# Minibinder substitutions at the surface of ribonuclease VapC

The target is ribonuclease VapC from a Poribacteria bacterium.

Target sequence: MIVVDCSVLIAGLLPDEVEKQAQLLLEDLQYGKTVAVVPSLFYQEISNALLMAYRRKRINRDVLQQYLDVITILPVTVDTAAATQGSTMKRVCELAEKHGLTTYDASYLELAMRLELLLATLDADLYNVAVEIGVAYPMTTD

Starting binder: SERRELVEQVAEALARLLAAIQKMAESSNGSEEARKKYKKKAKALKKLVEAFLNGDYGLSDETKAKYKEIRDNLQEIIDQ

A model of the two together, with the target as the first chain:
């Protein structure tokens, strides 16, 4: 099980992005070799990112629909326990303040820390914090 | 524990992936390349399902039955 943010799945899907580790992780998910764990905001983020790619003409409508279908099939589990508890809000806010992150990025970090899972991200600020804390999934080449 | 609850929720995600593999198998027209592809996916997913069953998560009997059902359906696909 691995925490995965939107940036990784976008890089793995879009043809004009060449990110080896993101492509390998997307393939592992598609084959059921691992499961992604995400905060509840994940589906809003990924759908918005794909829609923006379509609006900016990086992909056409048929490809947009194909990618939405792929995301639906992937073995993704939302952490629903956190979504229903106000104490998660306090932890996320504290992490965001401490590390200079948005609360959106800190939600992924909090999830990885609490469940003792690695976090895969291509966001440089979030990745650097994940490395500092010791929860980073290796997303860089040697 | 939180990991036990997470593993119980994961069964739904794995069931969706099983359904996708079953759909690939149903839409195959006997192509050997297509059969190799969906069997490879079924073998990989079965390996993950077995890892959850063999792990010490303290899963409920209901959740174990769901994982076993997924495993058995994957085996049927592999044996085709």
């Amino acid at each position: 099980m691995i925490v995965v943010d939107c940036s990784v799945l976008i890089a793995g899907l879009l043809p004009d992005e060449v990110e080896k580790q993101a492509q390998l992780l997307l393939e592992d998910l598609q084959y059921g070799k691992t499961v992604a764990v995400v905060p509840s905001l994940f589906y809003q983020e990924i759908s918005n990112a794909l829609l923006m790619a379509y609006r900016r003409k990086r992909i056409n409508r048929d490809v947009l629909q194909q990618y939405l279908d792929v995301i639906t099939i992937l073995p993704v589990t939302v952490d629903t326990a956190a979504a229903t508890q106000g104490s998660t809000m306090k932890r996320v806010c504290e992490l965001a303040e401490k590390h200079g992150l948005t609360t959106y990025d800190a939600s992924y970090l909090e999830l990885a820390m609490r469940l003792e899972l690695l976090l895969a991200t291509l966001d440089a600020d979030l990745y650097n914090v994940a490395v500092e804390i010791g929860v980073a999934y290796p997303m860089t080449t040697d | 524990s939180e990991r036990r609850e997470l593993v119980e929720q994961v069964a739904e995600a794995l069931a969706r992936l099983l359904a996708a593999i079953q759909k690939m198998a149903e839409s195959s027209n006997g192509s050997e390349e297509a059969r190799k592809k969906y069997k490879k996916k079924a073998k990989a997913l079965k390996k993950l399902v077995e890892a959850f069953l063999n792990g010490d998560y303290g899963l409920s009997d209901e959740t174990k039955a769901k994982y076993k059902e997924i495993r058995d359906n994957l085996q049927e696909i592999i044996d085709q």

All structures and effects here come from comparing computed models, not from measurement.

## The two contact helices

If the binder takes on L14P, L17I and F52L, its engagement with the target will likely be badly impaired. In the parent sequence, L14 grazes target V35 and P75, L17 rests on P75, and F52 covers target M1. The mutant has no reliable placement. Proline inside helix 1 is the obvious suspect, since it lacks a backbone hydrogen-bond donor, but the effects cannot be separated.

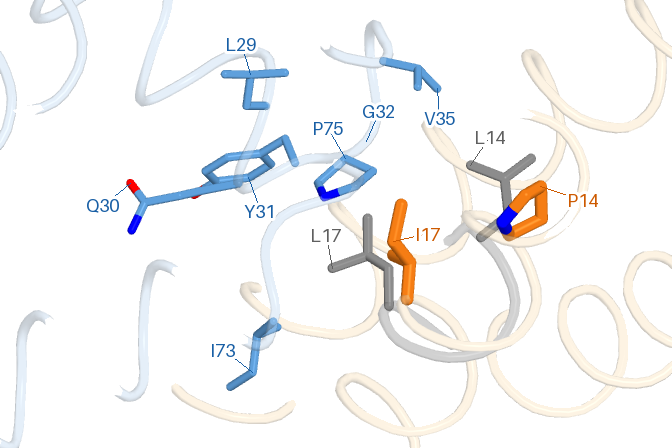
L17I and L14P, overlaid on the earlier pose near target V35, I73 and P75, with old side chains gray, new ones orange and target residues blue. These views use one predicted model apiece and draw its polar contacts as dashes; the text goes by what most predictions agree on, which may be fewer bonds.

Taken alone, F52W is predicted to bind far less tightly than the parent sequence. The helix 2 phenylalanine lies against target M1, whereas the tryptophan mutant finds no convincing pose. The larger ring may not fit there.

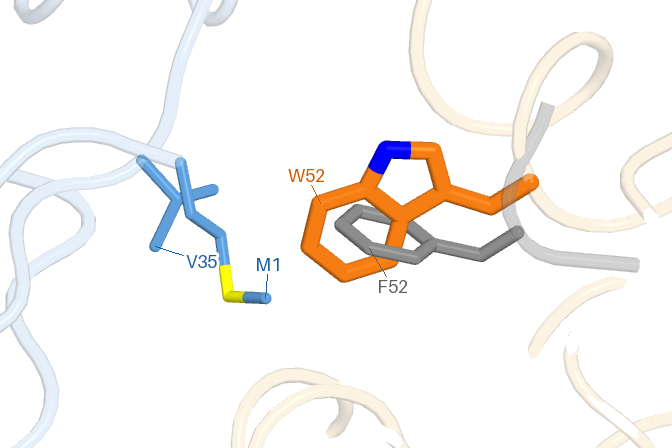
F52W beside target M1 and V35.

In the models, L6F, V10I and L14F together appear to compromise binding severely. L6 normally touches target M1, V37 and T77, V10 touches V35 and T77, and L14 lies close by. No dependable complex emerges, perhaps because three larger side chains overfill one face of helix 1.

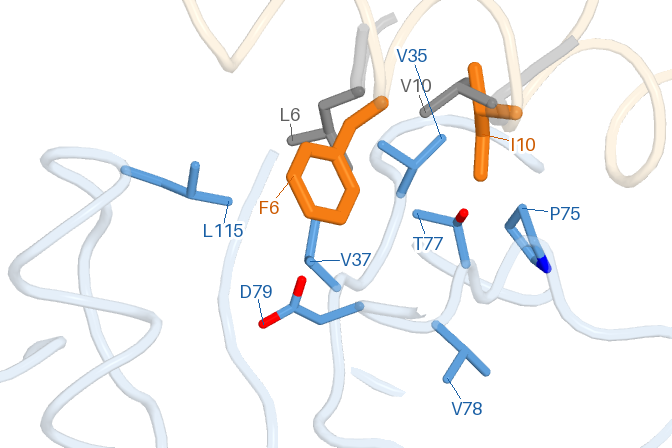
L6F and V10I near target V35, V37 and T77.

For R16H, A20D and K40P, the computed result is much weaker binding, with no trustworthy pose. R16 had hydrogen-bonded to the backbone of target V76, A20 touched I73, and K40 lay along Y31. A shortened donor, a charge beside isoleucine and a proline in helix 2 could each do harm.

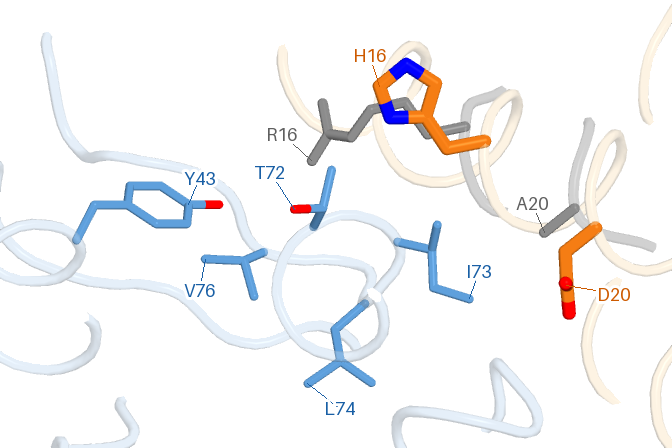
R16H and A20D near target I73 and V76.

The predicted verdict on E2N, L48F and F52Y is greatly worsened binding. E2 had touched target L115 and formed a salt bridge with R114, L48 sat on K33 and T34, and F52 on M1. The mutant cannot be placed reliably, possibly owing to the lost charge or the added bulk.

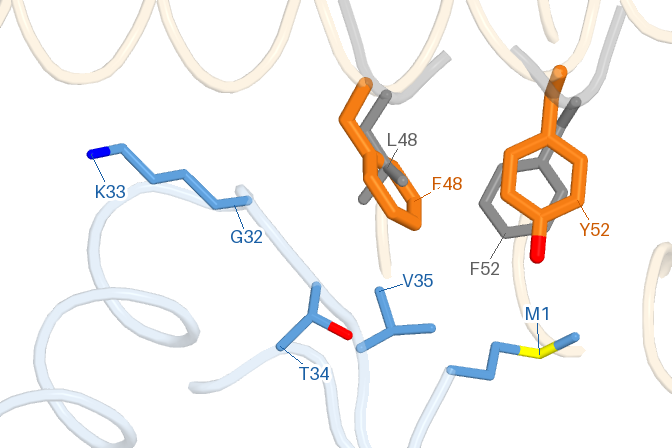
L48F and F52Y near target M1, K33 and T34.

Bearing only L48Y, the binder is expected to bind much less strongly. Leucine fits against the target loop at K33 and T34, while tyrosine leaves the docking unresolved, suggesting that this spot is particular about shape. None of these six mutants is kept.

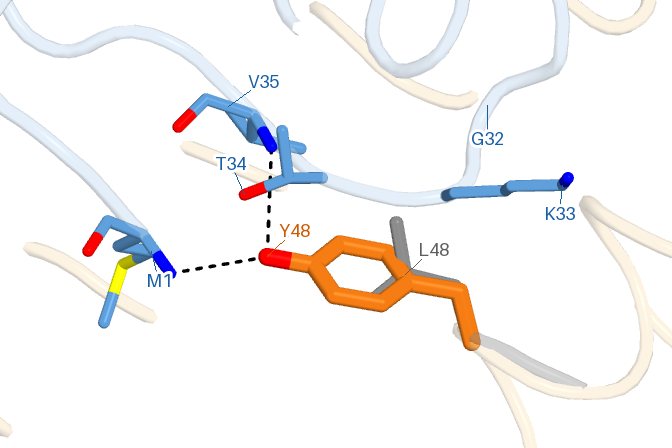
L48Y beside target K33 and T34.

## Helix 1 against the target's strands

If the binder takes on V10A, its engagement will likely be enhanced. Valine touched target V35 and T77, and alanine keeps only V35. Elsewhere, binder R3 reaches target M1 and Q9 hydrogen-bonds to the V78 backbone, while L6 leaves M1 and R16 loses its bond to V76. The smaller residue, which also favors helices, may let helix 1 settle more comfortably. This becomes the parent sequence.

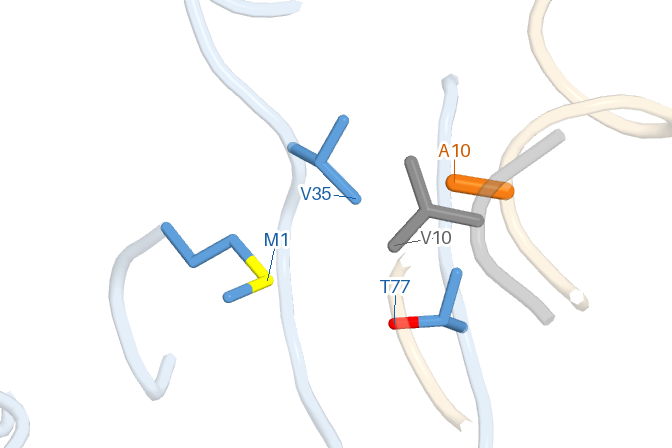
V10A near target M1, V35 and T77.

By itself, L6E is predicted to bind far less tightly. Leucine rests on target V37 and T77, and the glutamate mutant has no credible pose. Burying a carboxylate on this largely nonpolar patch probably costs too much, so leucine stays.

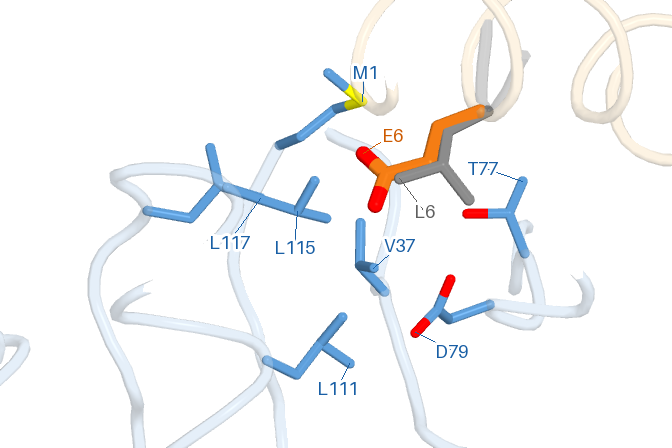
L6E overlaid on the earlier pose, near target V37, T77 and D79.

## The Y31 turn and the binder's N-terminus

In the models, E2D, A44S and L45Q together appear to boost binding. A44 touched target Y31 and K33, and serine keeps Y31 while adding a hydrogen bond to its backbone. L45 only brushed Y31 and G32, whereas Q45 lies against G32 and makes a backbone-to-backbone hydrogen bond with Y31. D2 retains target L115 but loses the R114 salt bridge in this model.

Binder L6, L14 and A20 also pick up target M1, V35 and I73, respectively, and R3 leaves M1. Polar groups plausibly suit the exposed backbone around Y31, although no single substitution can take the credit. All three carry forward.

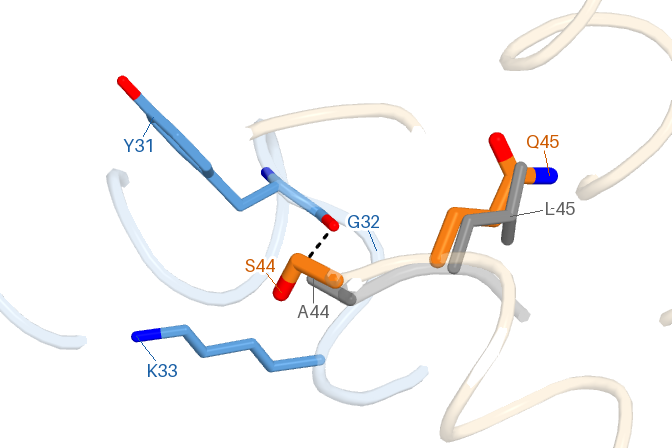
A44S and L45Q near target Y31, G32 and K33.

For R3I, L6M and K68E, the computed result is tighter binding. R3 had hydrogen-bonded to the target's E116 backbone, and isoleucine instead sits on L117. M6 keeps leucine's contacts with target M1 and V37, trading L115 for V78 and D79. Position 68, on helix 3, stays off the interface. Nonpolar contact at 3 and a flexible chain at 6 may explain the gain, and this mutant becomes the parent sequence.

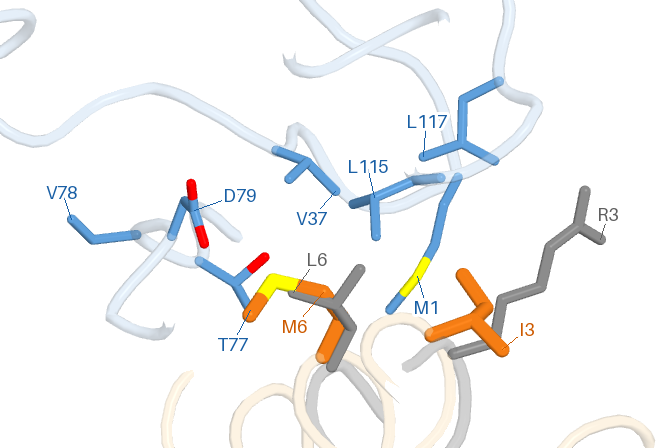
L6M and R3I near target V37, V78, D79 and L117.

## Helix 2 along the K33 loop

The predicted verdict on L14V, K40R and L48A is sharply worsened binding. V14 only skims target V35, which leucine had covered, R40 keeps the Y31 contact, and A48 touches K33 instead of T34. Binder M6, Q9 and A10 lose target V78, T77 and V35, respectively, although R16 regains its V76 bond. Shrinking both leucines may loosen the interface, and the mutant is dropped.

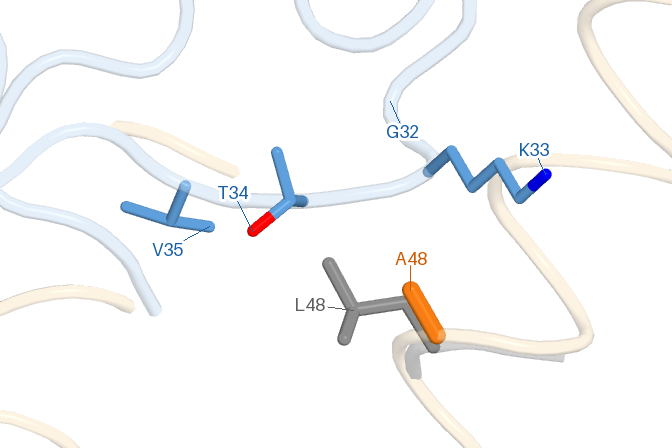
L48A near target K33, T34 and V35.

Bearing S44A, Q45M and F52S, the binder is expected to bind much less strongly. Position 44 still touches target Y31 and K33, and M45 retains the G32 contact and the Y31 backbone bond, so that bond does not require glutamine. F52 had covered target M1 and V35, while serine holds neither. The missing ring is the likeliest cause, though it is not isolated. The parent sequence stands.

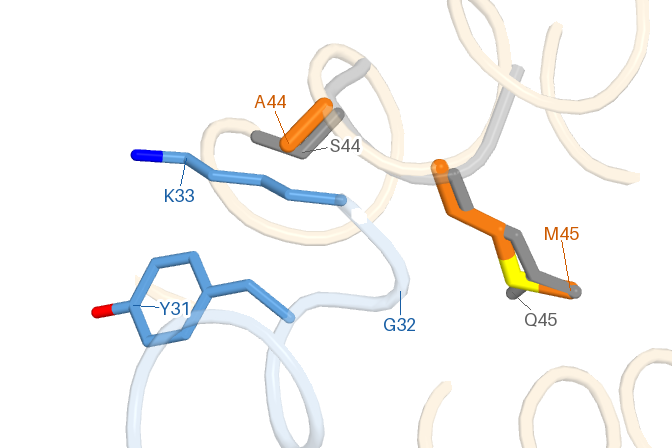
S44A and Q45M near target Y31, G32 and K33.

## The patch around P75

If the binder takes on A13L, L17Q and K37N, its engagement will likely be impaired. A13 and L17 both rested on target P75, but the mutant docks differently, with L13 grazing T77 and V78 and Q17 making no lasting contact. N37 also loses lysine's faint touch on target Y31. Added bulk and polarity may displace the helix from the proline, and none is kept.

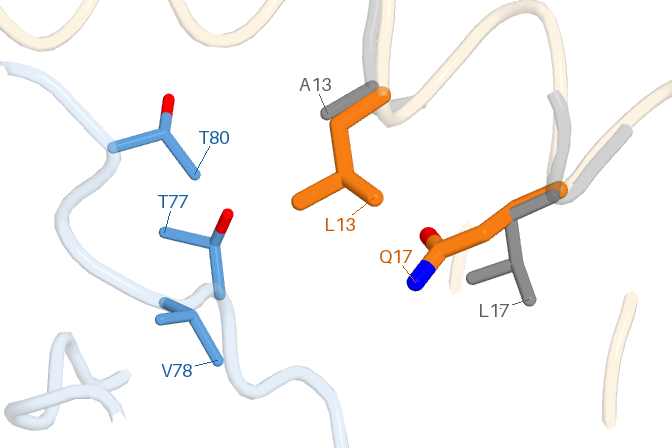
L17Q and A13L near target T77, V78 and T80, with the old binder overlaid on the new pose.

Taken alone, A13I is predicted to bind far less tightly and is also set aside. Isoleucine keeps alanine's contact with target P75 and adds T77, so lost contact is not the explanation. A bulky, beta-branched side chain may strain this close approach.

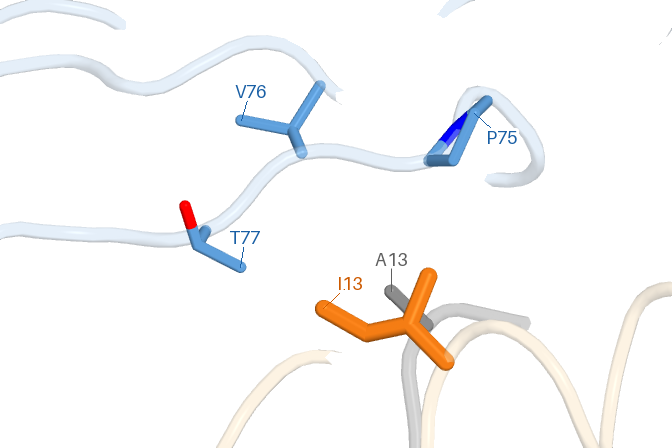
A13I beside target P75, V76 and T77.

## The surface around T34

In the models, E5L, R16L and L48F together appear to compromise binding badly. The new leucines lose the light contacts of E5 with target A81 and of R16 with T72, L74 and V76. F48 spreads from target T34 onto K33 and V35, but binder V7 loses M1 and F52 loses V35. The ring may disturb its neighbors' fit, and the parent sequence is retained.

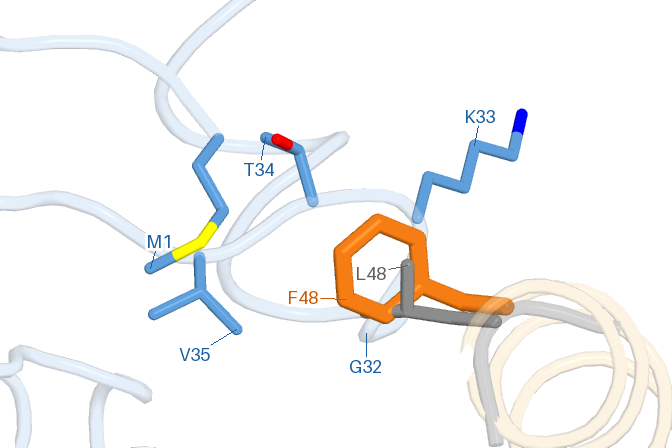
L48F near target K33, T34 and V35.

For L48V alone, the computed result is much weaker binding. Valine touches target K33 instead of T34, and binder A10 loses V35. With larger and smaller replacements both faring poorly, leucine's shape seems to matter.

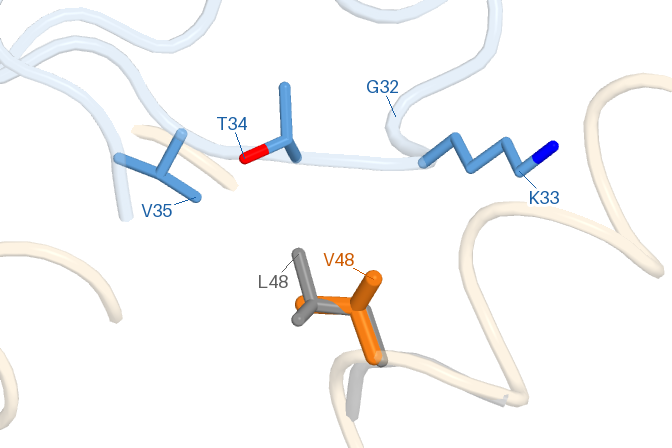
L48V near target K33, T34 and V35.

## The resulting design and the target's preferences

The best design carries E2D, R3I, L6M, V10A, A44S, L45Q and K68E. It is predicted to bind far better than the starting binder, with a confidently modelled interface.

Final binder: SDIREMVEQAAEALARLLAAIQKMAESSNGSEEARKKYKKKAKSQKKLVEAFLNGDYGLSDETKAKYEEIRDNLQEIIDQ

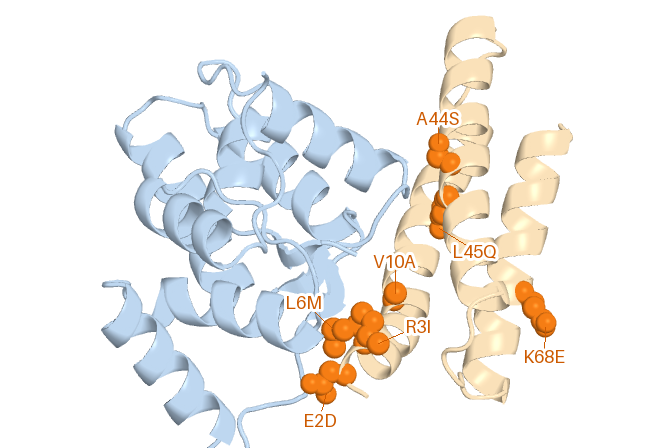
The whole final complex, with the target pale blue, the binder pale orange and side chains that differ from the start as orange spheres.

On helix 1, the predictions favor small residues where the binder comes close: A10 against target V35 and A13 against P75. Around them sit nonpolar side chains, with M6 on target M1 and V37, I3 on L117, L14 on V35 and L17 on P75. At the edges, Q9 bonds to the target's V78 backbone, and D2 pairs with R114 in the final model.

On helix 2, they favor L48 on target T34 and F52 on M1 and V35, with S44 and Q45 meeting the Y31 turn, and K40 and K41 lying along that tyrosine. Support for the substitutions at 2, 3, 44 and 45, and for M6, comes only from combinations.

The clearest things to avoid, according to the predictions, are glutamate at 6, isoleucine at 13, tryptophan at 52, and either enlarging or shrinking L48. Helical prolines also look risky, though they never appear alone. Overall, the models favor a close fit over extra bulk or additional contacts.